Client: How does a binder grip a patch where greasy side chains lie among charged residues and exposed loop backbone? That is the problem posed by this PBP domain-containing protein from Pseudomonadota.

The target sequence is: MRIFLTFWVFFTLAFADSAFARTVYVIANPSIQVSKLTQDELEKIYLLRQPYWPDGRAIVPVNREASSDLREFFSNLVLKQSMRSLSNYWDQMHFRGKSPPVVQGSNESVIAFVRKIPGAIGYVEELANLDGVKVMAELP

The starting minibinder is: SSDDEEEREEFRRALRRFAERLERAEAEGESDAAIEEIVRRLRRFLRAAEGSDSPDVREVVEILLGFEGPVATLIFTIERLIRSA

Predicted complex (target, then binder):
Amino acid sequence: MRIFLTFWVFFTLAFADSAFARTVYVIANPSIQVSKLTQDELEKIYLLRQPYWPDGRAIVPVNREASSDLREFFSNLVLKQSMRSLSNYWDQMHFRGKSPPVVQGSNESVIAFVRKIPGAIGYVEELANLDGVKVMAELP
Amino acid sequence: SSDDEEEREEFRRALRRFAERLERAEAEGESDAAIEEIVRRLRRFLRAAEGSDSPDVREVVEILLGFEGPVATLIFTIERLIRSA
């Protein structure tokens, strides 16, 4: 009995380590003078609670499409809310005249948007062709 | 490079015409079907430009073909891209 309990604990820790093999890169327009972002800062940005960079430029957050596994991963990790709770939040923001983050349907289009649009920030799961963008965080 | 600049200017001008047409359609309360037709023409134009020799044109095509959301946000995105060029 005691041997099975200790083996079970080690087994669960090994699975936990495997669950974090995925890396998500938070990228931003190179004109942004912030070098690093915390998960708490990312939460504020994506909930539209922090609308400006320190230099006063508007933050333009980019989400992937609603069906994206990447968006679900980012939302669970950073926003720490159910998709149902977030849906209610965006409805409330809509009634207040605020638009949710811009949606881009691929890694390539997120990178292109962030490269081109001053103040833009997004997230991608692969580092293909990051010339002209700035990596602000690696998640988890 | 002067050929690339000419192509970029023509592309930007076409995008401006699409944005203005969409703005007018929204302001005048045109039907969803009429707005959808304008968006469909825009997407055809963008697909024809995917093979452009201009990196700037290809990047804008990538952004606009990858865009999802309401027409008002699409118009705003086009205007940002024109201003950035």

Consultant: It needs to fit the nonpolar surface without burying polar groups unpaired. All the structures and binding effects we discuss come from computation, not measurement.

Client: Each variant builds on the best design so far. The first changes binder Asp56 to Ser, Glu62 to Leu and Glu68 to Val. Asp56 grazes target Lys116, Glu62 rests on target Glu108, Ser109 and Ala112, and Glu68 pairs backbones with target Val103. Does it retain, exceed or fall short of the starting binding?

Consultant: It is predicted to fall far short. No reliable pose emerges, so contacts cannot tell us which substitution is responsible.

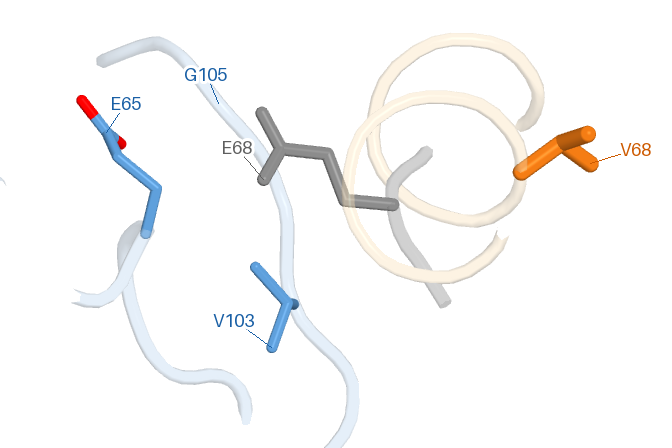
Glu68 to Val, overlaid on the earlier pose near target Glu65, Val103 and Gly105, with the old side chain gray, the new orange and target residues blue. Each close-up shows one of several predicted models, with close polar atoms joined by dashes; a bond that most other predictions lack is treated as absent in the text.

Client: True or false: changing Glu62 to Ser and Glu68 to Leu, at those same contacts, alters binding very little.

Consultant: False; predicted binding deteriorates sharply, with no dependable pose. At least one of these glutamates seems to matter.

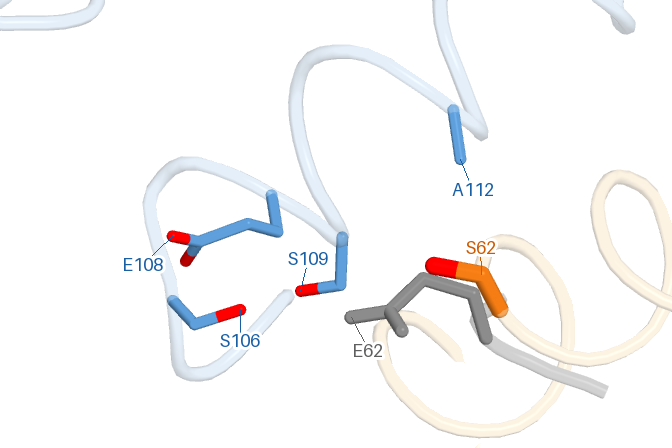
Glu62 to Ser, overlaid on the earlier pose near target Glu108, Ser109 and Ala112.

Client: Would Asp56 to Met, Glu62 to Lys and Gly66 to Leu compromise the hold? Gly66 shares a backbone hydrogen bond with target Gly105.

Consultant: Yes, severely in the prediction, and the placement becomes uncertain. Leucine may crowd that close backbone approach, though its effect is not isolated.

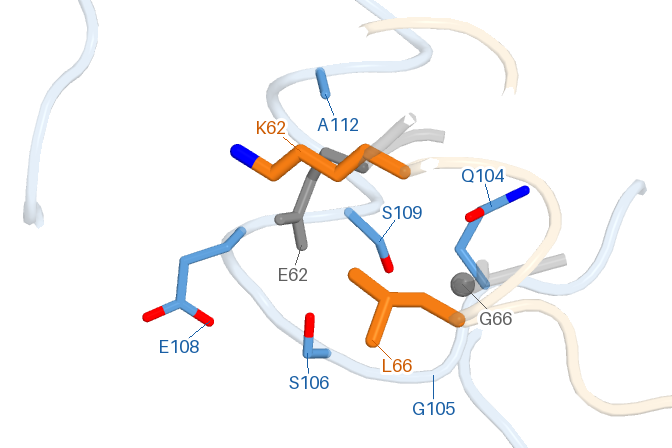
Gly66 to Leu and Glu62 to Lys beside target Gly105, Glu108 and Ser109.

Client: Do Glu62 to Pro, Phe67 to Arg and Glu68 to Arg leave affinity intact? Phe67, in the binder's loop, lies against target Val102.

Consultant: No, computed affinity drops steeply, without a convincing pose. Proline could disrupt the binder's third helix, and losing the phenyl ring could cost nonpolar packing.

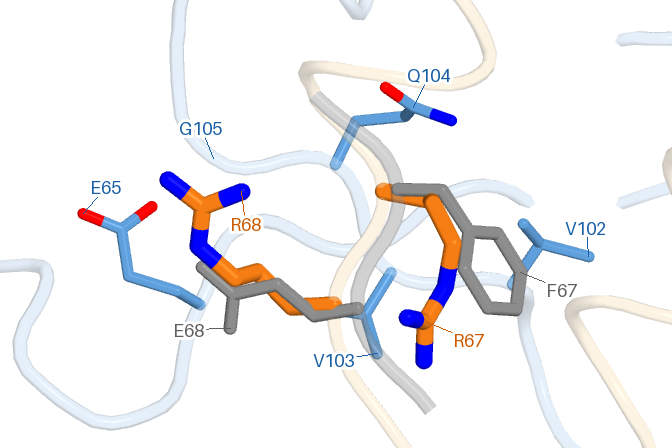
Glu68 to Arg and Phe67 to Arg near target Val102, Val103 and Gln104.

Client: How do Glu59 to Arg and Ile63 to Tyr compare with the start? Glu59 forms a salt bridge with target Arg115, while Ile63 nestles against target Ala112, Phe113 and Lys116.

Consultant: Modelled binding falls far short, and the pose is unresolved. Repulsion between arginines and an oversized tyrosine are both plausible causes.

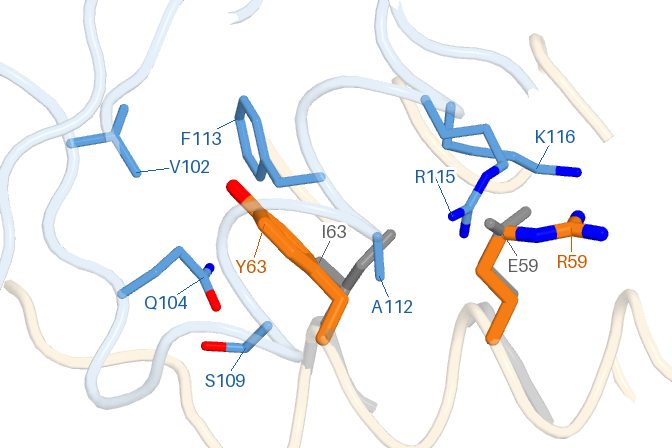
Ile63 to Tyr and Glu59 to Arg, overlaid on the earlier pose near target Phe113 and Arg115.

Client: True or false: Glu62 to Tyr, Gly66 to His and Leu81 to His make little difference. Leu81, on the fourth helix, contacts target Lys116 and Ile117.

Consultant: False; expected binding is far worse, again with no trustworthy pose. The new rings may not fit, but the three effects cannot be separated.

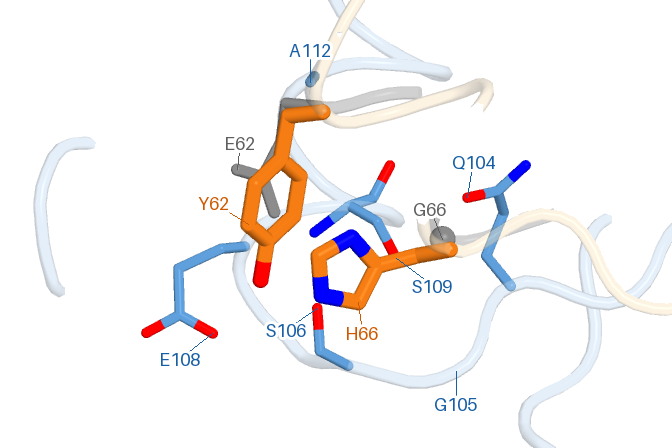
Glu62 to Tyr and Gly66 to His, overlaid on the earlier pose near target Gly105 and Ser109.

Client: Would Arg80 to Leu alone compromise the hold? The arginine lies across target Val60 and Ile117.

Consultant: Yes, the predicted loss is large. Leucine reaches only Ile117, and binder Glu62 loses contact with target Ala112. Arginine's length or polar tip probably matters here.

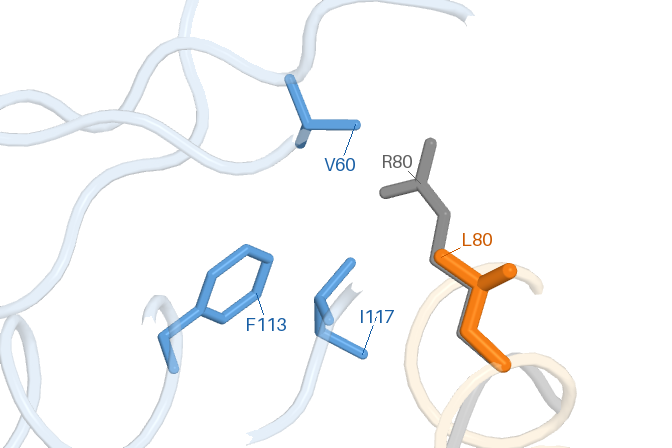
Arg80 to Leu beside target Val60, Phe113 and Ile117.

Client: At those same fourth-helix contacts, do Arg80 to Val and Leu81 to Phe leave affinity intact?

Consultant: No, modelled affinity drops greatly. Phe81 adds target Phe113 and binder Thr73 gains target Val102, but Val80 misses target Val60 and binder Glu62 loses its packing. Local gains may come at the expense of the overall fit.

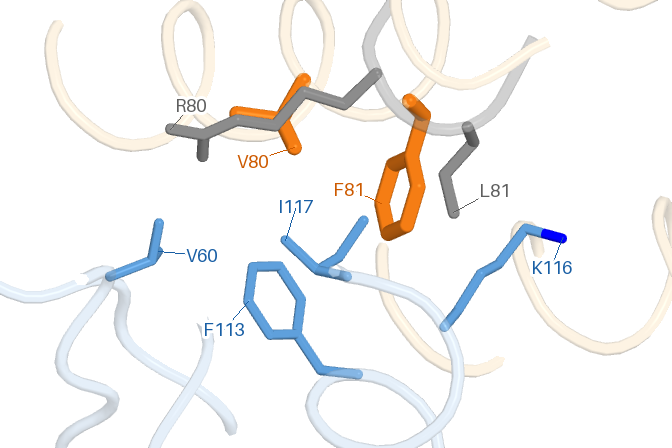
Leu81 to Phe and Arg80 to Val near target Phe113, Lys116 and Ile117.

Client: Binder Thr77 only brushes target Phe113. Does Thr77 to Val retain, exceed or fall short of the starting binding?

Consultant: It exceeds it in the prediction and becomes the best design so far. Val77 packs against target Val102 and Phe113, while binder Arg80 trades target Val60 for a hydrogen bond to the backbone of target Pro118. Swapping a hydroxyl for a methyl likely suits this greasy patch while preserving shape.

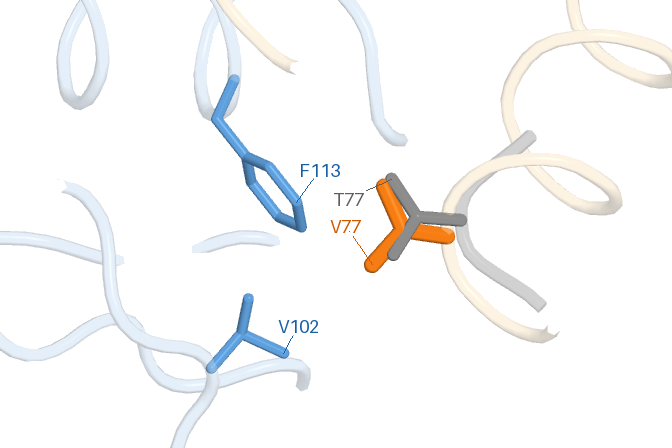
Thr77 to Val beside target Val102 and Phe113.

Client: With Val77 kept, true or false: binder Val60 to Asp and Arg80 to Val change little. Binder Val60 skims target Lys116, and Arg80 now meets target Ile117 and Pro118.

Consultant: False; computed binding deteriorates greatly. Binder Asp60 and Glu59 both form salt bridges with Lys116, but the Pro118 hydrogen bond disappears. The new charge pairs apparently cannot offset what is lost.

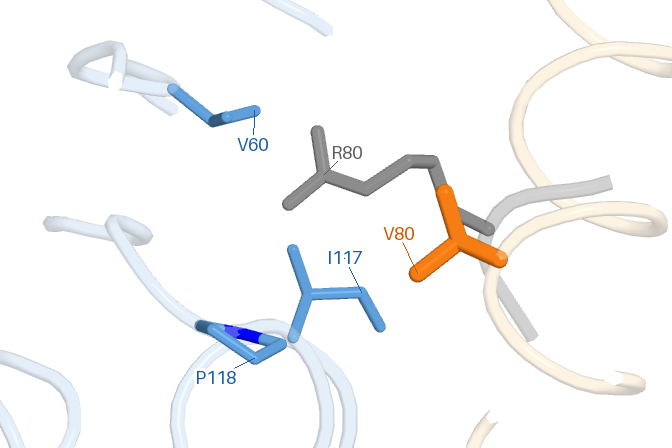
Arg80 to Val near target Val60, Ile117 and Pro118.

Client: Would Leu81 to Ile and Ser84 to Ala compromise the hold? Leu81 rests on target Lys116 and Ile117, which Ser84 just grazes.

Consultant: Unlikely; the hold is predicted to tighten, and both are carried forward. Ile81 touches those residues only lightly, and Ala84 brushes target Lys116 and Pro118. These contacts do not explain the gain.

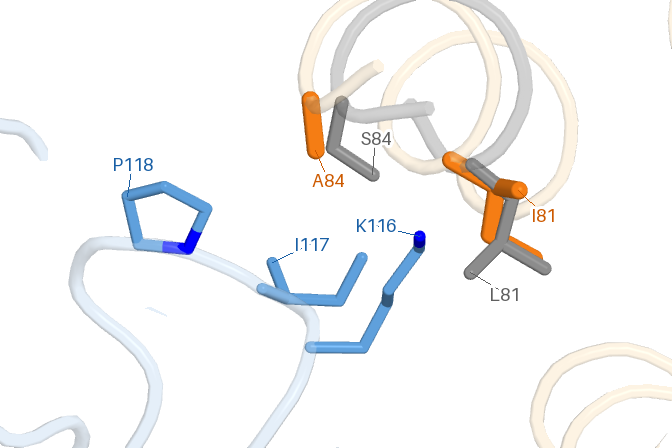
Leu81 to Ile and Ser84 to Ala near target Lys116, Ile117 and Pro118.

Client: Does Arg80 to Gly, at the contact with target Ile117 and Pro118, leave affinity intact?

Consultant: No, predicted affinity drops sharply. Glycine scarcely reaches Ile117, loses the hydrogen bond and may also loosen the helix.

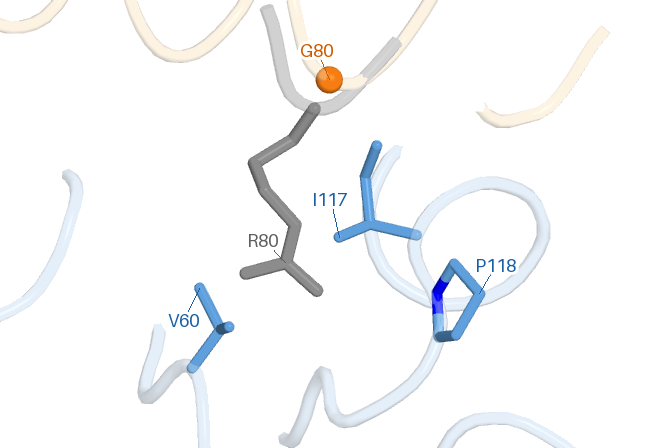
Arg80 to Gly near target Val60, Ile117 and Pro118.

Client: How do Ile63 to Gly and Phe67 to Lys compare with the best design so far? The old side chains cover target Ala112, Phe113, Lys116 and Val102.

Consultant: Computed binding falls far short, with no credible pose. Removing both hydrophobic groups probably hollows out the interface.

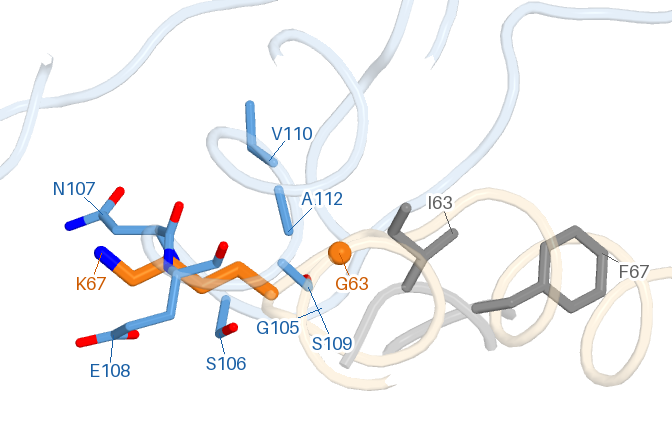
Ile63 to Gly and Phe67 to Lys, overlaid on the earlier pose near target Gly105, Ser109 and Ala112.

Client: True or false: Arg24 to Glu changes binding very little. Arg24 sits on the first helix, with no steady target contact.

Consultant: True, as modelled. Glutamate makes no steady contact either, which likely explains the tolerated charge reversal. It is not carried forward.

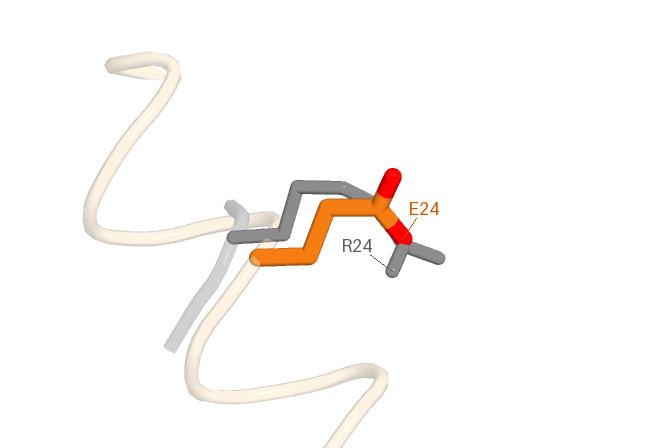
Arg24 to Glu, with no target residue close enough to draw.

Client: Would Ile63 to Val compromise the hold on target Ala112, Phe113 and Lys116?

Consultant: Yes, the predicted hold weakens. Valine keeps the backbone hydrogen bond to target Gln104 and still meets Ala112 and Phe113, but loses Lys116. Isoleucine's extra carbon seems to supply useful reach.

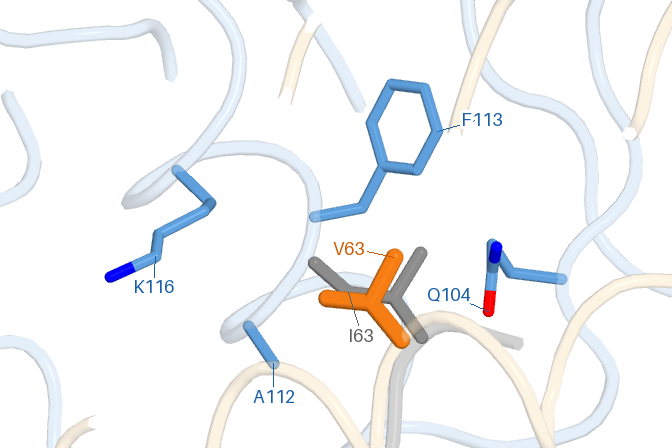
Ile63 to Val beside target Gln104, Ala112, Phe113 and Lys116.

Client: Does Arg80 to Trp, again at target Ile117 and Pro118, leave affinity intact?

Consultant: No, expected affinity drops. Tryptophan lies against target Val60, Val102 and Phe113 instead. That nonpolar packing apparently does not replace arginine's Ile117 contact and hydrogen bond.

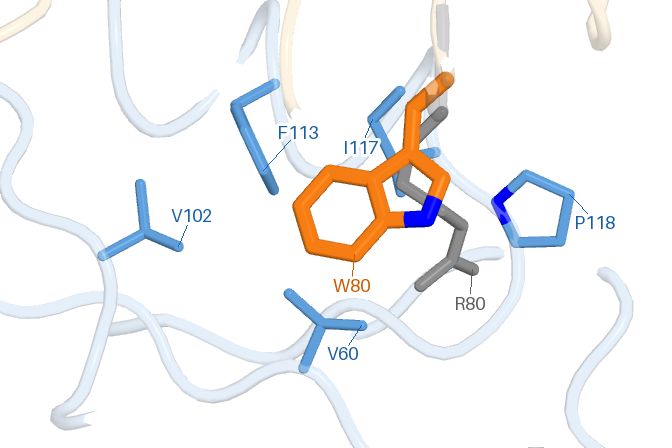
Arg80 to Trp among target Val60, Val102, Phe113, Ile117 and Pro118.

Client: Binder Asp56 lightly touches target Lys116. Does Asp56 to Leu retain, exceed or fall short of the current binding?

Consultant: It is predicted to fall short. Leucine makes no steady target contact, and a loose attraction to the lysine may be lost.

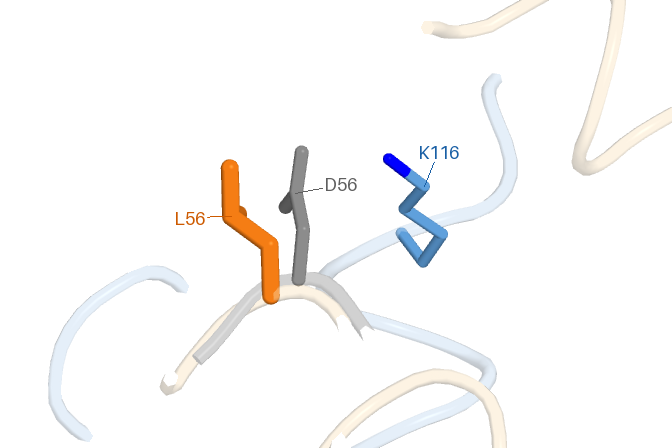
Asp56 to Leu near target Lys116.

Client: True or false: Phe11 to Val, Glu68 to Arg and Thr73 to Lys change little. Phe11 has no steady target contact, Glu68 pairs with target Val103, and Thr73 grazes target Val102.

Consultant: False; predicted binding improves, and all three are kept. Arg68 preserves the backbone pairing and adds target Gly105. Lys73 lies along Val102 and hydrogen bonds to target Ser99 and the backbone of target Pro100. Val11 still has no steady contact.

Elsewhere, binder Glu59 gains packing against target Lys116, binder Phe76 meets target Val60, and the backbone of binder Phe67 bonds to target Gln104. Long side chains with polar tips plausibly suit this target loop, but no substitution can take the credit alone.

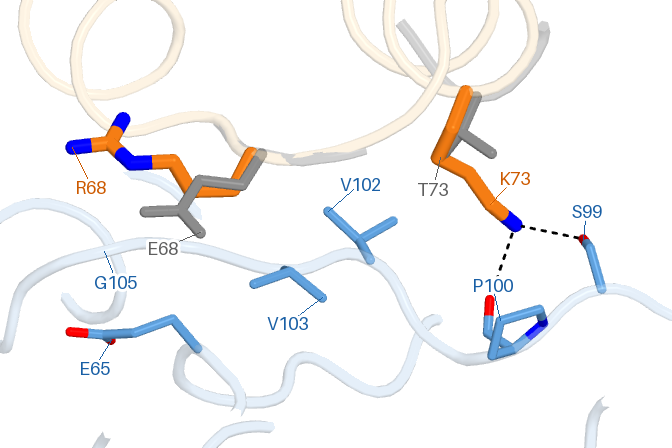
Glu68 to Arg and Thr73 to Lys near target Ser99, Pro100, Val102, Val103 and Gly105.

Client: Which design is best overall?

Consultant: That one, which is predicted to bind far better than the start. It combines Phe11 to Val, Glu68 to Arg, Thr73 to Lys, Thr77 to Val, Leu81 to Ile and Ser84 to Ala.

Its sequence is: SSDDEEEREEVRRALRRFAERLERAEAEGESDAAIEEIVRRLRRFLRAAEGSDSPDVREVVEILLGFRGPVAKLIFVIERIIRAA

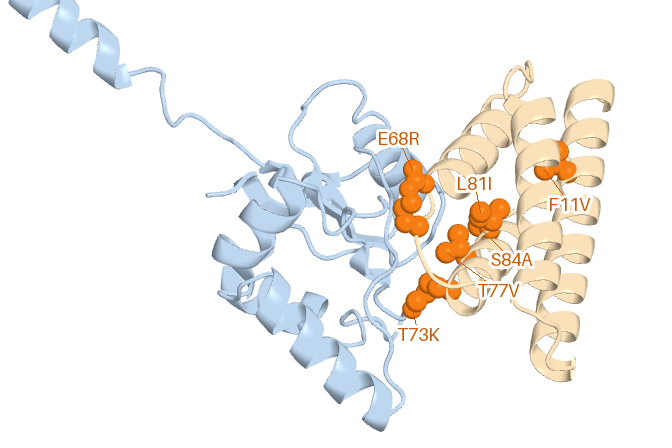
The final complex, with the target pale blue, the binder pale orange and side chains that differ from the start as orange spheres.

Client: So what does this target want from a binder?

Consultant: The predictions favor a fitted hydrophobic center, with binder Ile63, Phe67, Phe76 and Val77 covering target Val60, Val102, Ala112 and Phe113. Single substitutions support isoleucine over valine at 63 and valine over threonine at 77.

Around that center, they favor long polar side chains: binder Arg80 reaching target Pro118, Glu59 pairing with target Arg115, and Glu62 lying along the target helix. Binder Gly66 and Arg68 pair backbones with the target loop. Arg68, Lys73, Ile81 and Ala84 are supported only in combination.

They argue against replacing Arg80 with a small or hydrophobic residue, or Asp56 with leucine. Bulk at 66, positive charge at 59 or 67, and replacing Glu62 also look risky, though those changes always come with others.